The target was an SH2 domain-containing protein from Percomorphaceae, possibly a single domain of it.

Target sequence: MEREGLFIQSIYYGKIGSVVTERLLERFGQDGSFLLRDSETVQGAYCLCVRKAPFVYTYRLSHSTSGWSLQDSGESLRRFEALESLINHYRRVTVTRVGIVPLIAPLNKTQIPDSICEEFLYLEMSSGSSKT

Starting nanobody, numbered sequentially along the chain: QVQLQESGGGLVQAGGSLRVSCAASGRTSRFPNMAWFRQAPGKEREFLAAMDYQGNTEYGDSVRGRFTISRDYAKNSVDLQLDGLRPEDTAVYYCAASNFVTGFFTNEEDYYWGQGTQVTVSS

Modelled complex:
Amino acid sequence: MEREGLFIQSIYYGKIGSVVTERLLERFGQDGSFLLRDSETVQGAYCLCVRKAPFVYTYRLSHSTSGWSLQDSGESLRRFEALESLINHYRRVTVTRVGIVPLIAPLNKTQIPDSICEEFLYLEMSSGSSKT
Amino acid sequence: QVQLQESGGGLVQAGGSLRVSCAASGRTSRFPNMAWFRQAPGKEREFLAAMDYQGNTEYGDSVRGRFTISRDYAKNSVDLQLDGLRPEDTAVYYCAASNFVTGFFTNEEDYYWGQGTQVTVSS
Repeated sequence: MEREGLFIQSIYYGKIGSVVTERLLERFGQDGSFLLRDSETVQGAYCLCVRKAPFVYTYRLSHSTSGWSLQDSGESLRRFEALESLINHYRRVTVTRVGIVPLIAPLNKTQIPDSICEEFLYLEMSSGSSKT
Repeated sequence: QVQLQESGGGLVQAGGSLRVSCAASGRTSRFPNMAWFRQAPGKEREFLAAMDYQGNTEYGDSVRGRFTISRDYAKNSVDLQLDGLRPEDTAVYYCAASNFVTGFFTNEEDYYWGQGTQVTVSS
């Protein structure tokens, strides 16, 4: 992630779990809002999380020498050199063609006070719901 | 904290029916995928049925045509109607839920699991 540009850095929340993700998207997002976080079960993998009420959809992202891929799409074999290129691709394509929820509004970290993120992380650590 | 709670298990005669239910709590959004599994003593956990965010269903071969999955999105719950029950259906029935849109049958740490409900079929 540190090698990615400013856009990716602005939506990358690091080591948060699904409960914190849902609270952030509920409180600060709208339908079509999305963010990136670490996968807690697969080293070197990440999650793209998208709100579409009443659901939050999670897609696995993997990075290899062949590039970035979205594992949970109809295009799981497609590869991208840069993660921003992957995101831009899936913002352009239609839901019916690739079977993913529309990526409309990135949830920028600057919209969220640091104290709120710390509060939500504390609650998640207490609850034990960190797997995704 | 996300919790899944099963109910509706019990003792039933062969050929009978039961309805098992699972309610999710501890979150405001609904799970995209919910599923039912079972485990008999000394056997591996067996997939029974799943329903995704679009209402698509998948059934295990041993129960296709006998079991019917349904969801109540307003209650964030999933039910499994068990018809034509046989003694070999005796097991603990587990509810499972996932944030992922694919992979109904993944046996990974990504699922939330309930505590299970016992179904016993006599005769």

All structures and outcomes here came from computed predictions, and no affinity was measured.

The first design made the mutation F100D in the nanobody's CDR3. The starting nanobody had no reliable pose on the target, so F100 had no known contacts. The predicted binding call was a loss. The mutant could not be placed either, leaving the cost of exchanging a ring for an acid unexplained.

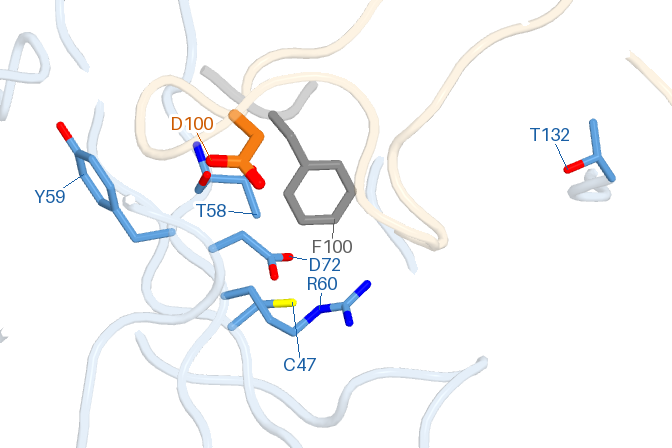
F100D near target C47, T58 and R60, with the old side chain gray, the new one orange and target residues blue. Only one of the repeated predictions is pictured each time, with dashes for its possible hydrogen bonds; the description keeps to bonds found in a majority of the models.

The next design tried E109L, replacing a CDR3 acid whose partners were also unknown. When it was introduced into the starting nanobody, predicted binding held steady. The pose remained uncertain, and the leucine was not kept.

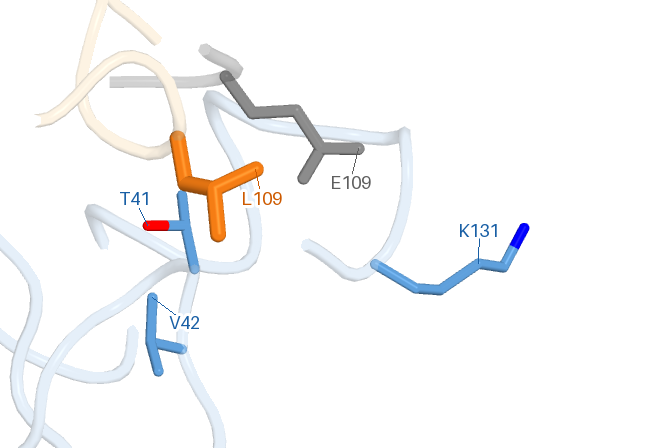
E109L with target T41, V42 and K131.

P32R put a long, positive side chain in CDR1, in place of a proline with no assignable contacts. Its effect was to weaken predicted binding. No dependable pose emerged to show why.

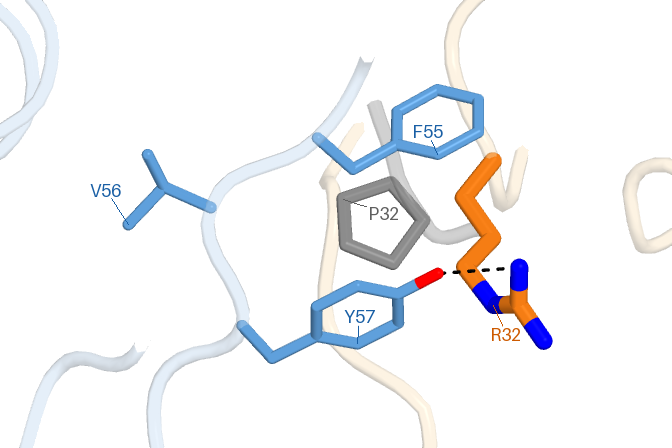
P32R with target F55, V56 and Y57.

R30L in CDR1 and V101R in CDR3 were tried together, neither original residue having an established partner. The computed call for the pair was a loss. The complex was still unresolved, and the two effects could not be separated.

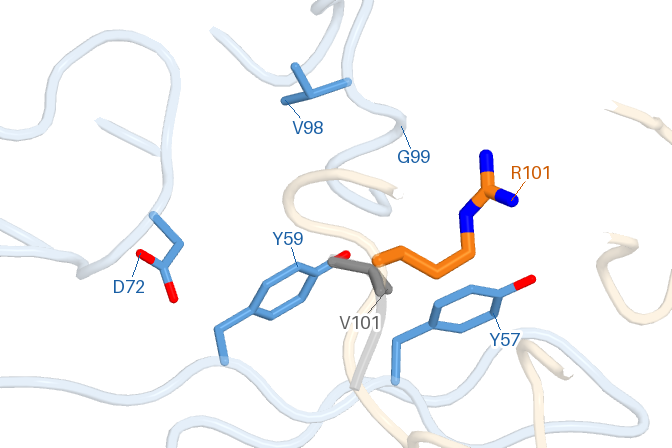
V101R with target Y57, Y59 and D72.

Another design paired Y53R in CDR2 with F100L, removing two aromatic rings whose contacts were still unknown. With both introduced, predicted binding declined. Again there was no trustworthy pose, and either mutation could have been responsible.

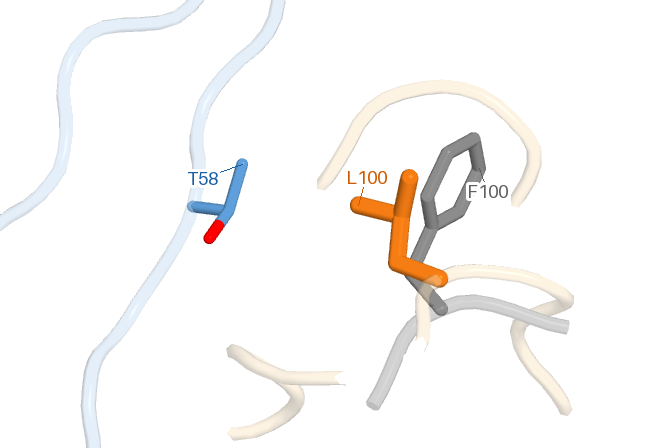
F100L with target T58, the earlier binder overlaid on the new pose.

D110S removed a negative charge from CDR3, at a residue not yet placed against the target. This weakened predicted binding. The serine had no reliable contacts to interpret, and the starting nanobody remained the best design so far.

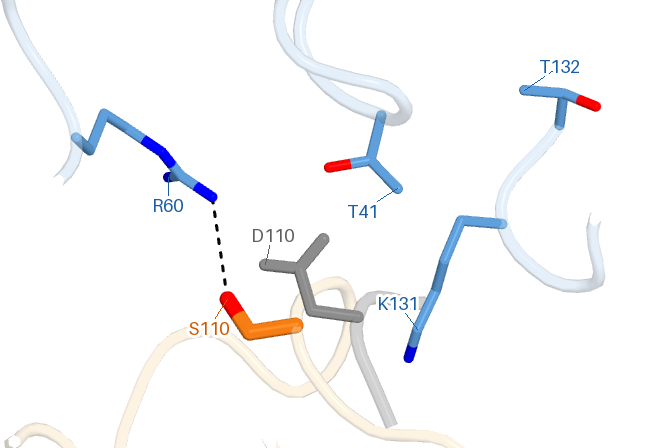
D110S with target T41, R60, K131 and T132.

P32V returned to the CDR1 proline, whose partners were unknown, with a small branched side chain. The predicted binding call was a gain, and the mutation was carried forward. The nanobody now had a credible pose, with V32 resting against target F55 and Y57. A compact hydrophobic group probably suited these rings better than the charged arginine had, and replacing proline may also have let the loop settle.

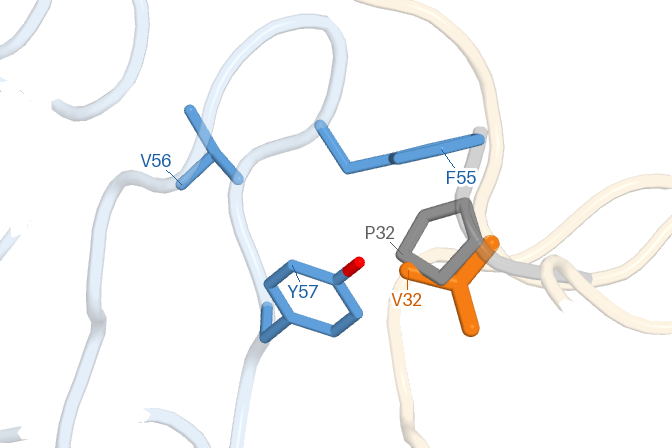
P32V with target F55, V56 and Y57.

On that background, T102D changed a CDR3 threonine that lay against target D72 and hydrogen-bonded to it. With the aspartate introduced, predicted binding improved, making this the best design so far. D102 formed a salt bridge with target R60, and the backbone of nanobody D110 gained a hydrogen bond to target K131. These gains apparently outweighed the repulsion from bringing an acid close to D72.

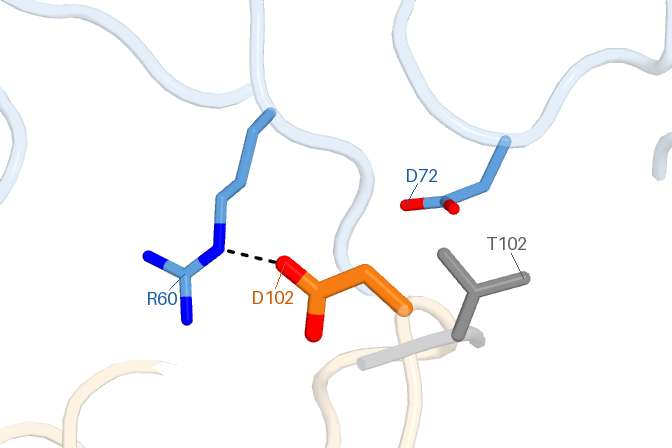
T102D with target R60 and D72.

F100E replaced the CDR3 ring that now packed against target C47, T58 and R60. It weakened predicted binding severely, and the model lost its defined pose. As with aspartate earlier, a charged group was probably a poor substitute for a broad nonpolar face, even with an arginine nearby.

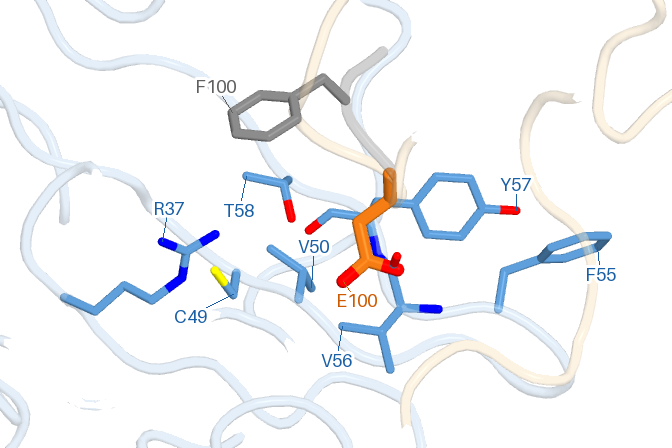
F100E overlaid on the earlier design's pose, with target R37, F55, Y57 and T58.

Y53F removed the hydroxyl from a CDR2 tyrosine that leaned on target F55 and Y57. The computed binding call was no change, and tyrosine stayed. F53 met the same residues, suggesting that the ring did most of the work here.

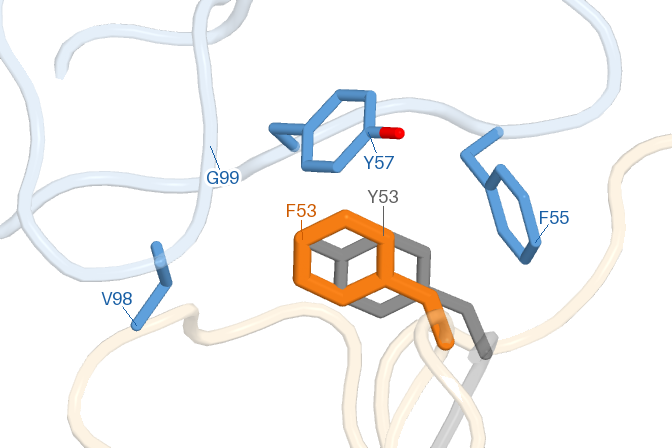
Y53F with target F55, Y57, V98 and G99.

The following design combined F100V and Y112W in CDR3. F100 sat against target C47, T58 and R60, while Y112 hydrogen-bonded to target S18 and packed against V19 and K131. When the pair was introduced, predicted binding declined steeply, and no reliable pose remained. Valine may have been too small to cover the same surface, or tryptophan too bulky for the tyrosine's place, but neither was tested alone.

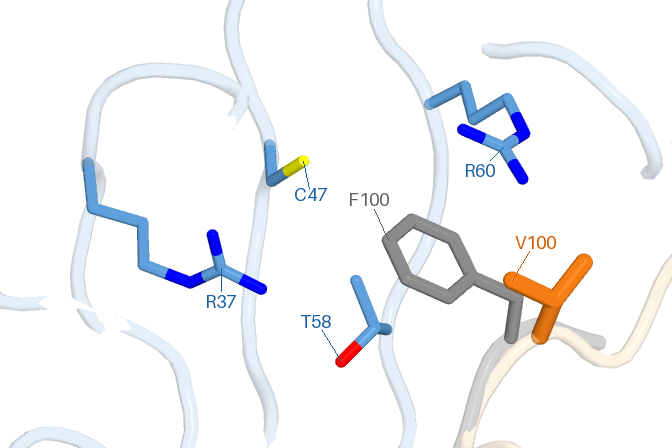
F100V overlaid on the earlier design's pose, with target R37, C47, T58 and R60.

Y53R was then tried alone, replacing the ring that contacted target F55 and Y57. It greatly weakened predicted binding and left the pose uncertain. Since phenylalanine had been tolerated, the likely problem was a flexible, charged side chain where the target's rings favored another ring.

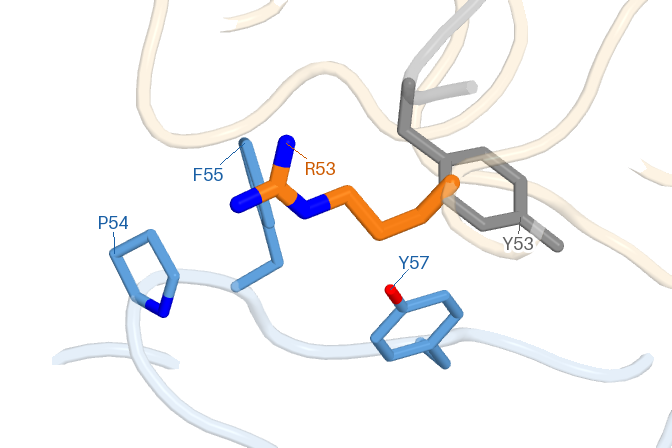
Y53R with target P54, F55 and Y57.

R27K altered a CDR1 arginine that formed a salt bridge with E22, on a helix of the target. The predicted call was no change, so arginine was retained. K27 preserved the bridge, and nanobody S29 added a hydrogen bond to E22 without evident benefit. Either positive side chain seemed able to serve.

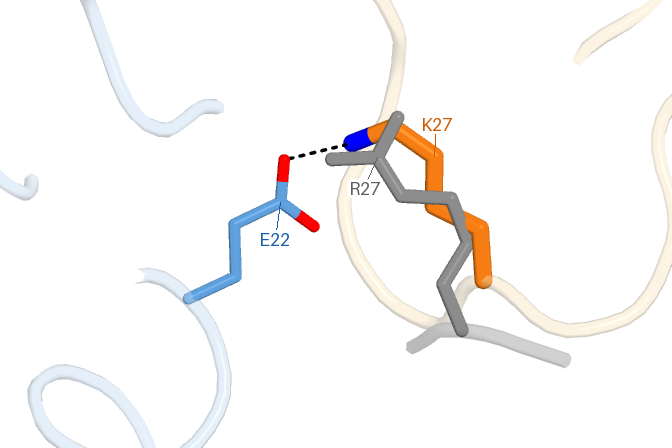
R27K with target E22.

F31L and F100Y came together. In CDR1, F31 only grazed target F55, whereas F100 packed against target C47, T58 and R60. With both in the best design so far, predicted binding fell sharply, and the nanobody could no longer be placed reliably. The added hydroxyl may not have fitted at position 100, but F31 might equally have been supporting its own loop.

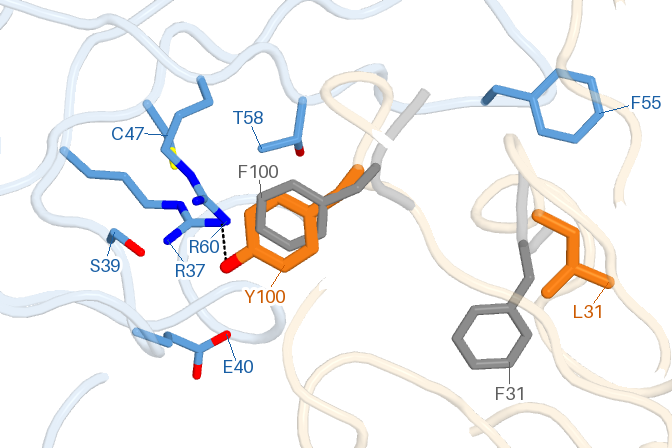
F100Y and F31L with target R37, C47, F55, T58 and R60.

T106G removed a CDR3 side chain that made only slight contact with target R60. It strengthened predicted binding and was kept. G106 still just brushed R60, and Y73 in the nanobody's framework lost its packing against target F55, so the contacts did not explain the gain. Glycine may have allowed the loop a more comfortable shape.

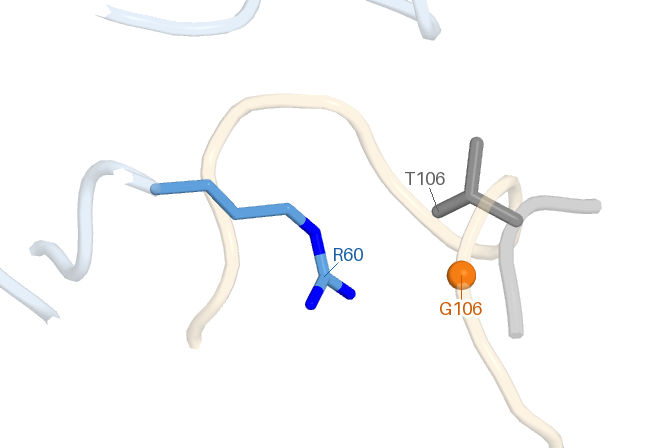
T106G with target R60.

F105S and E109K were added together in CDR3. F105 had no consistent contact with the target, and E109 only skimmed target T41, K131 and T132. The predicted binding call was a gain, and both were kept. S105 and K109 were no more engaged than their predecessors, although nanobody Y73 regained its packing against target F55. The benefit may have been indirect and could not be assigned to either mutation.

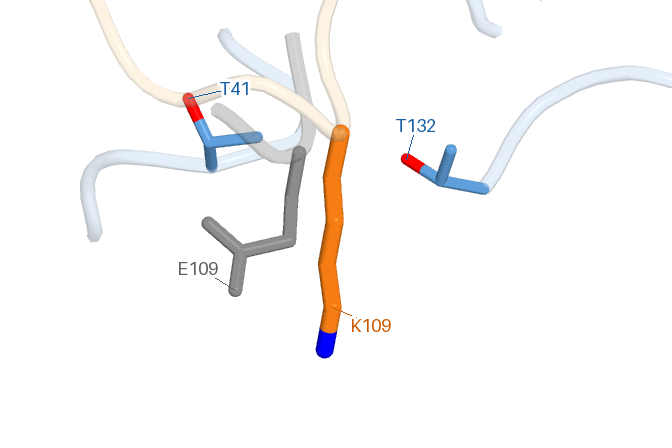
E109K with target T41 and T132.

That design was the best overall, carrying P32V, T102D, F105S, T106G and E109K. It was predicted to bind far better than the starting nanobody, with a confidently modelled interface.

Final sequence: QVQLQESGGGLVQAGGSLRVSCAASGRTSRFVNMAWFRQAPGKEREFLAAMDYQGNTEYGDSVRGRFTISRDYAKNSVDLQLDGLRPEDTAVYYCAASNFVDGFSGNEKDYYWGQGTQVTVSS

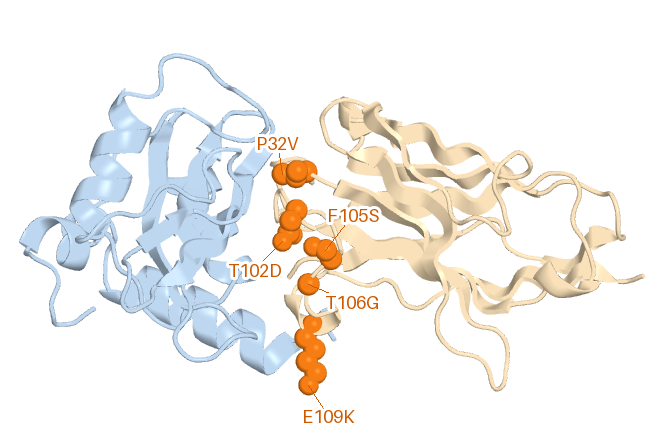
The final complex, with the target pale blue, the nanobody pale orange and the side chains that differ from the start as orange spheres.

Taken together, the predictions favored nonpolar cover for the target's F55 and Y57, supplied by a small hydrophobic residue at nanobody position 32 and an aromatic ring at 53. Beside this patch, nanobody N99 and V101 made backbone hydrogen bonds with the target strand at T58, and the V101 side chain lay against target Y57, Y59 and D72. Phenylalanine was preferred at position 100, against target C47, T58 and R60. Every design that replaced it fared worse, although only the acids were tested alone.

Around this core, the predictions favored complementary charges. Nanobody D102 and D110 both paired with target R60, despite nearby target acids, while a positive residue at 27 met the helix bearing target E22 and E26. Nanobody Y112 also hydrogen-bonded to E22 and packed against target V19 and K131. Away from the main contacts, glycine at nanobody position 106 and the S105 and K109 pair were favored for less clear reasons. The changes to avoid, on these predictions, were arginine at 32 or 53, an acid at 100, and giving up the aspartate at 110 for serine.